# Lecture Notes: Designing a Minibinder Against a Zinc-Finger Domain Protein

The most distinctive feature of this site is a tryptophan held out on a loop: broad, flat and mostly nonpolar, with charged residues close by. The target is a zinc-finger domain-containing protein from Saccharomonospora, and the binder is a small helical protein. Everything here, structures and outcomes alike, is computed; nothing has been measured at the bench.

Target sequence: MQRYLWQQAEGRRHAYDTARNPSPRAGESFTALCGQTVAPAPEDMIAGLWLAPTCHACEFQLAARVGWSRSELHRLRISQEGSTA

Starting binder sequence: STLIERIIRFLLTEKFQELVARLAKKLKTEKGYEKFLKSGYSDDDYQFVMNLYEALAMKDKARKERRLKLVISGFPLSKLAKKIVKYVKKSQ

Folding the sequences together gives this model.
């Protein structure tokens, strides 16, 4: 199993660490890489809803954990700030 | 050009994008998901395809490319991700 996976919950796509969280079920909270505790609704378990906006903090944390360089992370942060105006 | 840049160009080809869209559509159904697993793929591969599909749906080119890089980087254990990387390496 992958160390990091994604789960839509509470209006965002969140990443989580599988070593620290069980696979989320509808109604079961999990702690995302961003540090928020969120719970998926039944509709979040349907793959077609995976186009909800990505949690920017989860995106950044995942990039860091998979070994992106400081300059790559900097460019990512700038891009995220520009899109959240 | 780097290996990751070559991988991103491959993922952006029309033929590959069409393949991902067809596979993602099947994976949105319980029957399609079960058939996918029975074919020797795993939940890791399922997550990889769905994250590829999300990335390819983005409109902004720079953000899309950055997201595709994260998808490739984020699924080192996916059989499908590994096959893509190997294919691009052999195409040099």
């Amino acid at each position: 199993m992958q160390r990091y996976l994604w789960q839509q919950a509470e209006g965002r796509r969140h990443a989580y660490d599988t070593a620290r969280n069980p696979s989320p079920r509808a109604g079961e909270s999990f702690t995302a890489l961003c540090g928020q505790t969120v719970a998926p609704a039944p509709e979040d378990m349907i793959a077609g809803l995976w186009l909800a906006p990505t949690c920017h903090a989860c995106e950044f944390q995942l990039a860091a954990r998979v070994g992106w360089s400081r300059s790559e992370l900097h460019r990512l942060r700038i891009s995220q700030e520009g899109s959240t105006a | 050009s780097t290996l990751i840049e070559r991988i991103i160009r491959f993922l952006l080809t029309e033929k590959f994008q069409e393949l991902v869209a067809r596979l993602a559509k099947k994976l949105k159904t319980e029957k399609g998901y079960e058939k996918f697993l029975k074919s020797g793929y795993s939940d890791d591969d399922y997550q990889f395809v769905m994250n590829l599909y999300e990335a390819l749906a983005m409109k902004d080119k720079a953000r899309k490319e950055r997201r595709l890089k994260l998808v490739i980087s984020g699924f080192p254990l996916s059989k499908l991700a590994k096959k893509i990387v190997k294919y691009v390496k052999k195409s040099q």

The tryptophan is target W68. In the starting design, R66, K69, L70 and S73 on the binder's helix 5 all touch it. Further along, R67 forms a salt bridge with target E59. Helix 4 covers a second patch, where Q47 meets target L5 and W50 and E54 pairs with target R13. The loop after helix 5 lies against target Q2, held partly by backbone hydrogen bonds. Each mutant below is compared with the working design, meaning the best so far.

1. The first mutant carries K64R and R66L, both on helix 5. K64 has no steady target contact. R66 packs on target W68 and L76 and hydrogen-bonds to S79. The mutant is more likely to bind, by the model, and both substitutions enter the working design. R64 still touches nothing steadily, while L66 packs on W68 and R75. A nonpolar leucine probably suits the tryptophan face well enough to offset the lost hydrogen bond.

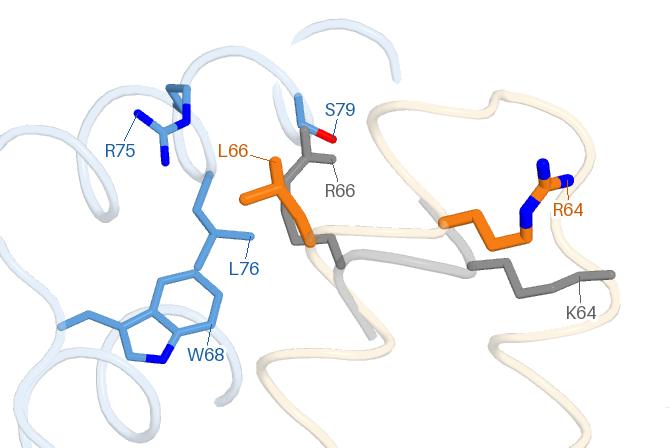
Close-up of R66L and K64R with target residues W68, R75, L76 and S79; the old side chains are gray, the new ones orange and the target's residues blue. Dashes in these pictures mark polar contacts in a single prediction; some don't hold up in repeat predictions, and the text doesn't count them.

2. Next come D44M, on helix 4, and S78Q, in the loop after helix 5. The D44 side chain hydrogen-bonds to the backbone of target Q2, and S78 reaches Q2 through its own backbone. This mutant is far less likely to bind, by the model, so the working design stands. M44 packs on Q2 and L5, but Q78 has no steady contact, and neighboring F75 and L77 also lose contacts with the target. The disturbed loop is a plausible reason, though the two substitutions cannot be separated.

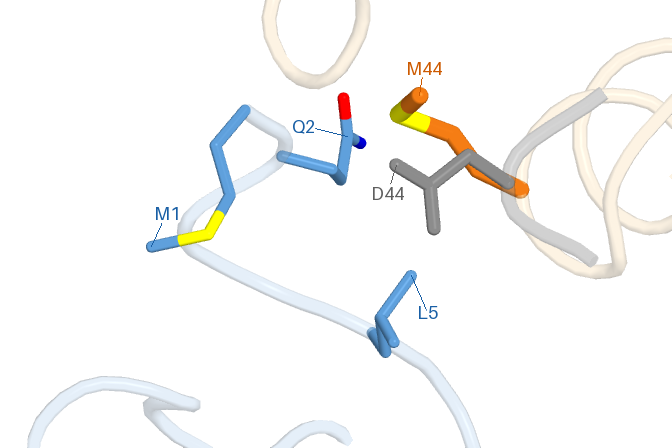
Close-up of D44M with target residues M1, Q2 and L5.

3. Here the substitutions are A62E, on helix 5, and L77K, in the loop. A62 has no steady contact; L77 packs on target Q2 and hydrogen-bonds to it through its backbone. By the model, binding becomes more likely, and E62 and K77 are both kept. E62 forms a salt bridge with target R75. K77 keeps the backbone bond and packs on M1 as well as Q2. The new pairing of opposite charges at E62 probably helps, but the pair was tested together.

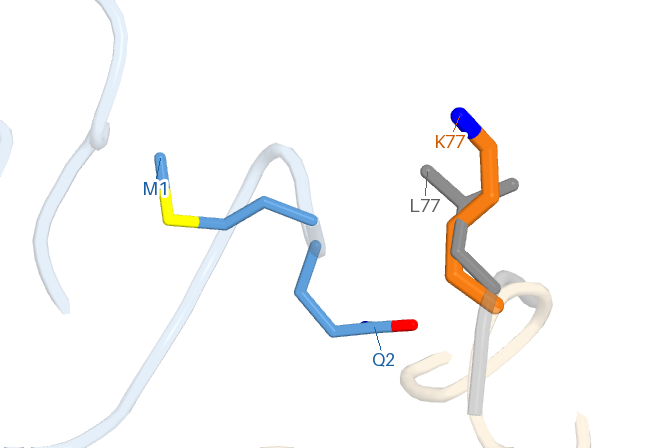
Close-up of L77K with target residues M1 and Q2.

4. This mutant combines E62A, which removes the salt bridge to target R75, with K77R, at the loop position touching target M1 and Q2. It is far less likely to bind, by the model, and neither substitution is kept. The new residues' contacts are not predicted with confidence. Alanine cannot pair with R75, which may contribute, but arginine keeps lysine's positive charge, and the size of the drop remains unexplained.

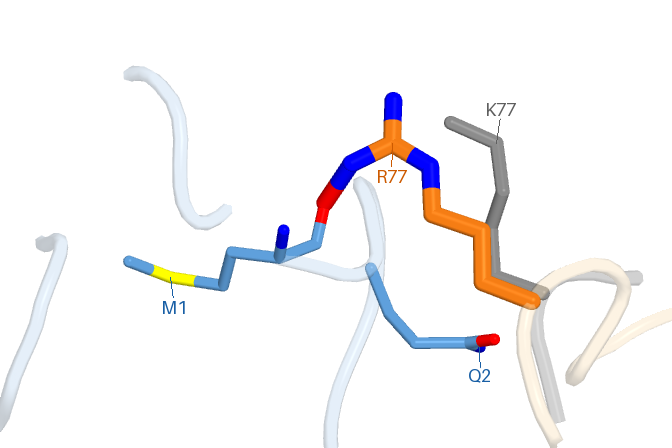
Close-up of K77R with target residues M1 and Q2.

5. Now L66W meets K77T. L66 packs on target W68, R75 and L76; K77 lies on M1 and Q2. Would a second tryptophan stack well here? The model makes this mutant far less likely to bind, and the working design is unchanged. W66 touches W68, E72 and R75 but no longer L76. T77 keeps only a hydrogen bond to Q2, and F75 loses target W6. Tryptophan may simply be too bulky at 66, though T77 could share the blame.

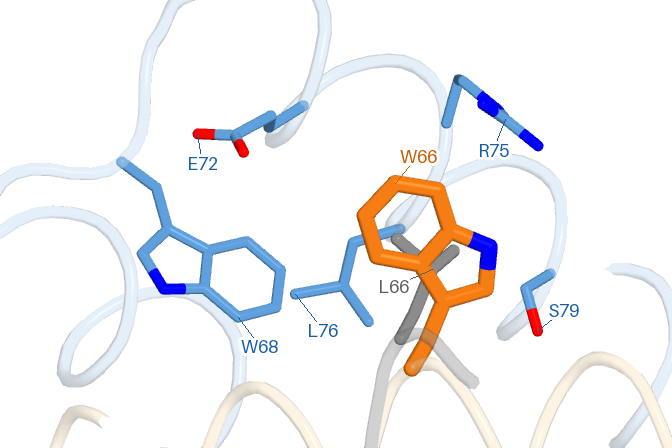
Close-up of L66W with target residues W68, E72, R75, L76 and S79.

6. The pair is Y46M, on helix 4, and E62F, on helix 5. Y46 packs on target A47, and E62 holds its salt bridge with R75. By the model, this mutant is less likely to bind, and it is set aside. M46 still packs on A47, while F62 packs on R75 and S79. Phenylalanine has no charge to pair with R75, a likely reason for at least part of the decline.

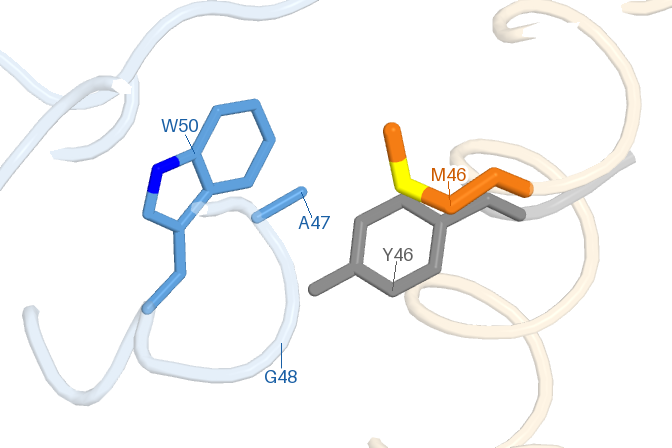
Close-up of Y46M with target residues A47, G48 and W50.

7. K28L sits on helix 2, where K28 only grazes target G48. Q47Y sits on helix 4, where Q47 packs on target L5, W6 and W50 and its side chain hydrogen-bonds to the backbone of W6. Binding is far less likely for this mutant, by the model, so Q47 and K28 remain. No reliable contacts are predicted for either new residue. Tyrosine is much larger than glutamine and may not fit among these target residues.

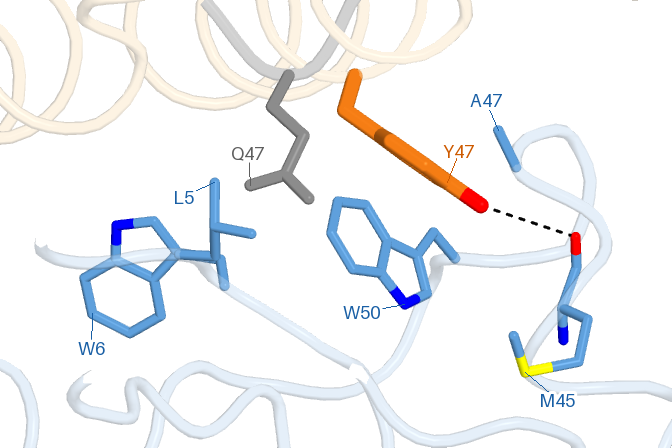
Close-up of Q47Y with target residues L5, W6, M45, A47 and W50.

8. L66W returns, this time beside R67N. L66 packs on target W68, R75 and L76; R67 forms a salt bridge with target E59 and a hydrogen bond to T54. Again the mutant is far less likely to bind, by the model, and the working design carries on. W66 makes the same contacts as before, while N67 has only slight contact with E59. Uncharged asparagine cannot replace the salt bridge, which probably adds to any cost of the tryptophan.

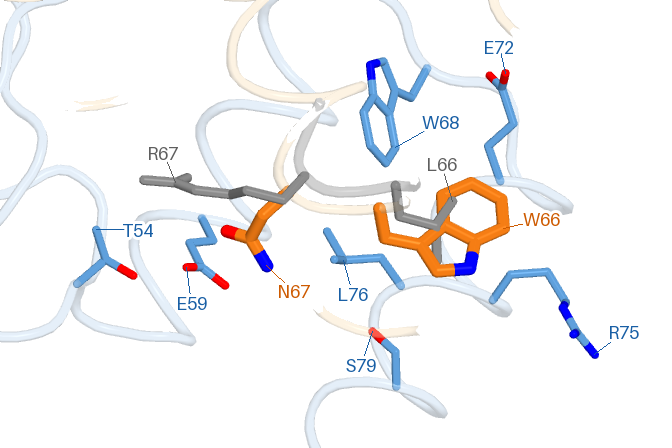
Close-up of L66W and R67N with target residues T54, E59, W68, E72, R75, L76 and S79.

9. L27F is on helix 2, where L27 has slight contact with target G48. L70R is on helix 5, where L70 packs on target E59, L62, A63 and W68. The model rates this mutant far less likely to bind, and both leucines stay. The new contacts cannot be read with confidence. Putting a charged arginine against nonpolar L62 and A63 is a likely problem.

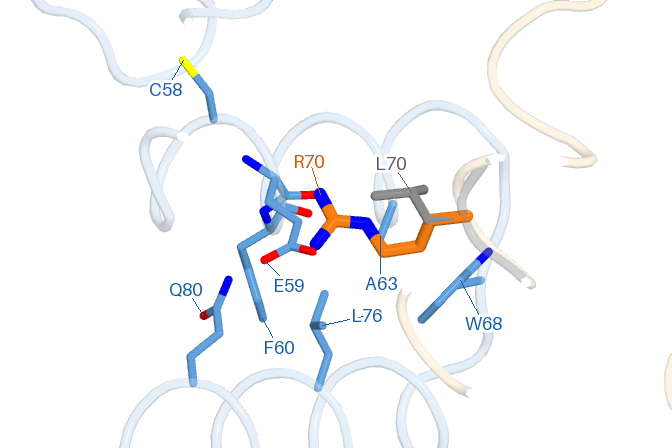
Close-up of L70R, laid onto the earlier design's pose, with target residues C58, E59, F60, A63, W68, L76 and Q80.

10. Two neighboring helix 5 leucines change together: L66A and L70F. L66 packs on target W68, R75 and L76, and L70 on E59, L62, A63 and W68. The result is far less likely to bind, by the model, and the working design keeps both leucines. Again, no dependable new contacts are available. One side chain shrinks and the other grows, so a poorer fit around W68 is a reasonable inference.

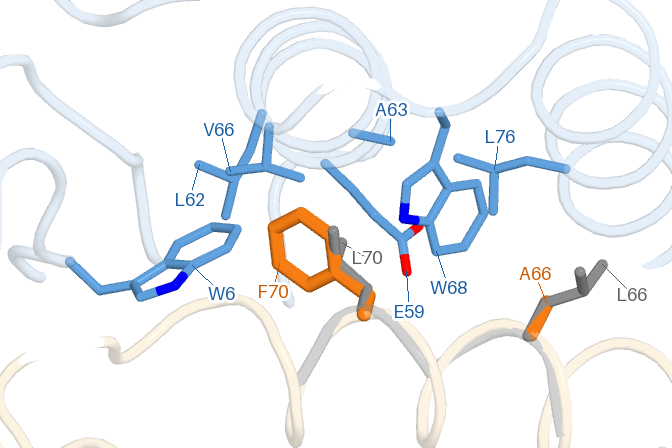
Close-up of L70F and L66A, laid onto the earlier design's pose, with target residues W6, E59, L62, A63, V66, W68 and L76.

11. Both substitutions fall on helix 4: Y46K and N51L. Y46 packs on target A47, and N51 lightly touches W6 and R13. This mutant is more likely to bind, by the model, and K46 and L51 join the working design. K46 has only slight contact with G48, but L51 packs on W6. Nonpolar leucine against a tryptophan is the likelier source of the gain, though nothing isolates it.

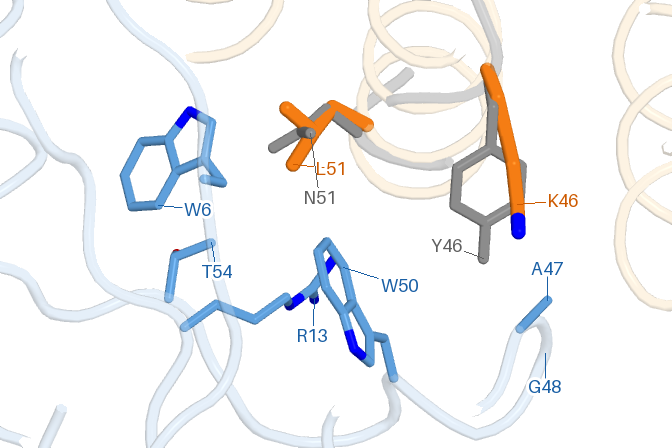
Close-up of N51L and Y46K with target residues W6, R13, A47, G48, W50 and T54.

12. On helix 5, R63E and L66F are paired. The R63 side chain hydrogen-bonds to the backbone of target S79, and L66 packs on W68 and R75. The mutant is less likely to bind, by the model, so R63 and L66 remain. E63 still hydrogen-bonds to S79, and F66 touches the same two residues as leucine did. These contacts do not explain the decline; phenylalanine's extra bulk is one possibility.

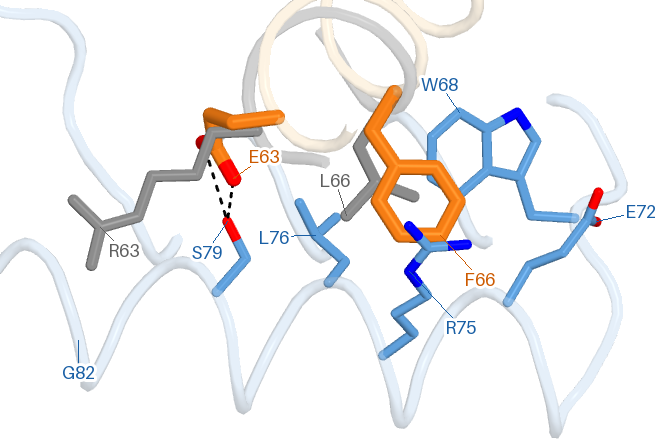
Close-up of L66F and R63E with target residues W68, E72, R75, L76, S79 and G82.

13. Q47L and R63H come next. Q47 packs on target L5, W6 and W50 and hydrogen-bonds to the W6 backbone; R63 hydrogen-bonds to the S79 backbone. Binding becomes far less likely, by the model, and neither substitution is adopted. The new contacts are not predicted reliably. Leucine's side chain cannot make glutamine's hydrogen bond to W6, a probable part of the loss.

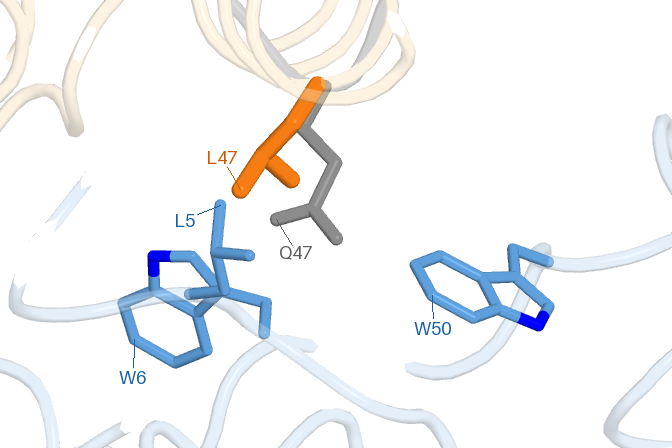
Close-up of Q47L, laid onto the earlier design's pose, with target residues L5, W6 and W50.

14. G74M and F75H change the end of helix 5 and the start of the loop. G74 hydrogen-bonds to target Q2 through its backbone, and F75 packs on Q2 and W6. By the model, this mutant is far less likely to bind, and the working design keeps its glycine and phenylalanine. M74 packs on L62 but loses the bond to Q2; H75 scarcely meets Q2 and no longer reaches W6. Histidine is smaller and more polar than phenylalanine, so it probably suits W6 less well.

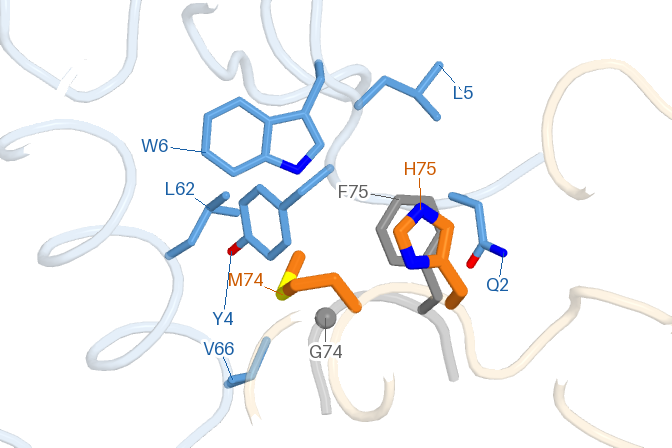
Close-up of G74M and F75H with target residues Q2, Y4, L5, W6, L62 and V66.

15. D44N and K77E both remove or reverse a charge. The D44 side chain hydrogen-bonds to the Q2 backbone and packs on target Q2 and L5; K77 packs on M1 and Q2. The mutant is about as likely to bind as the working design, by the model, and so does not replace it. N44 keeps only its packing on Q2, while E77 keeps all of lysine's contacts, including the backbone bond. Apparently neither original charge is essential here.

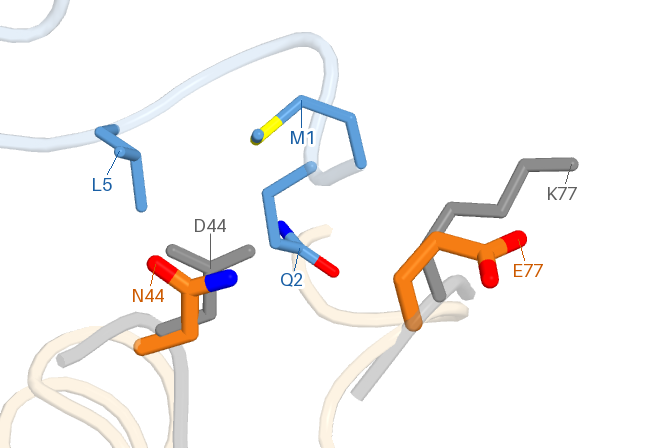
Close-up of K77E and D44N with target residues M1, Q2 and L5.

16. K77E appears again, now with F75Q. F75 packs on target Q2 and W6, and K77 on M1 and Q2. This mutant is less likely to bind, by the model, and F75 and K77 stay. Q75 touches Q2 but not W6, E77 loses M1, and the backbone bonds from G74 and S78 to Q2 disappear. Since K77E is tolerated beside D44N, the lost aromatic ring at 75 is the stronger suspect.

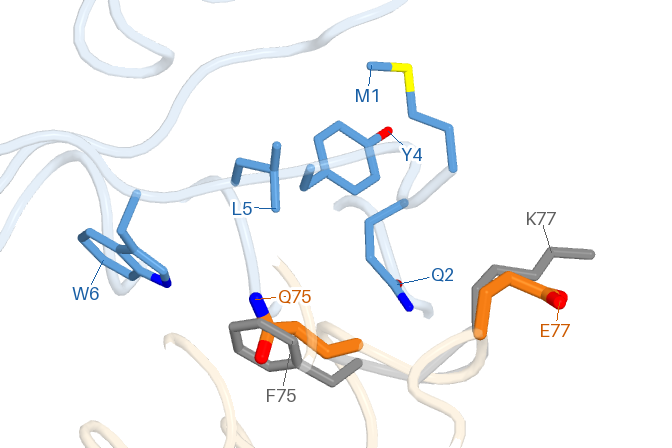
Close-up of F75Q and K77E with target residues M1, Q2, Y4, L5 and W6.

The best design is therefore the working design from mutant 11, carrying K64R, R66L, A62E, L77K, Y46K and N51L. By the model, it is far more likely to bind than the starting design.

Final binder sequence: STLIERIIRFLLTEKFQELVARLAKKLKTEKGYEKFLKSGYSDDDKQFVMLLYEALAMKDKERRELRLKLVISGFPKSKLAKKIVKYVKKSQ

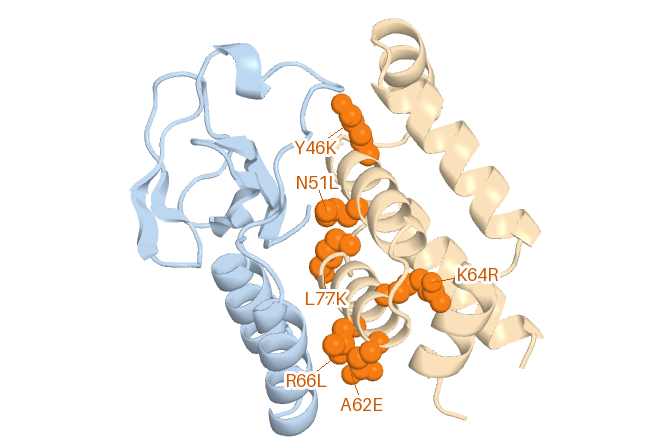
The whole final complex, with the target pale blue, the binder pale orange and the side chains that differ from the start shown as orange spheres.

What does this target want from a binder? The predictions favor a helix 5 that sets leucines at 66 and 70 against target W68. At 66, alanine, phenylalanine and tryptophan all appear in weaker mutants; at 70, so do arginine and phenylalanine. Each had a partner substitution, so the preference for a mid-sized nonpolar side chain is strong but not proven.

Around that center, charge should match charge: a glutamate at 62 for target R75, and an arginine at 67 for target E59. On helix 4, the predictions favor glutamine at 47, which can both pack and hydrogen-bond beside W6, and a nonpolar leucine at 51 against W6. Position 44 seems to accept aspartate or asparagine; methionine there fared badly, but only alongside S78Q.

In the loop, phenylalanine at 75 looks valuable for covering W6, and the backbone contacts with Q2 deserve protection. Position 77 is harder to read: lysine belongs to the best design, glutamate can be tolerated, and arginine and threonine appear only in mutants with another suspect change. Avoid oversized side chains near W68, charge at 70, and substitutions that disturb the loop beside Q2.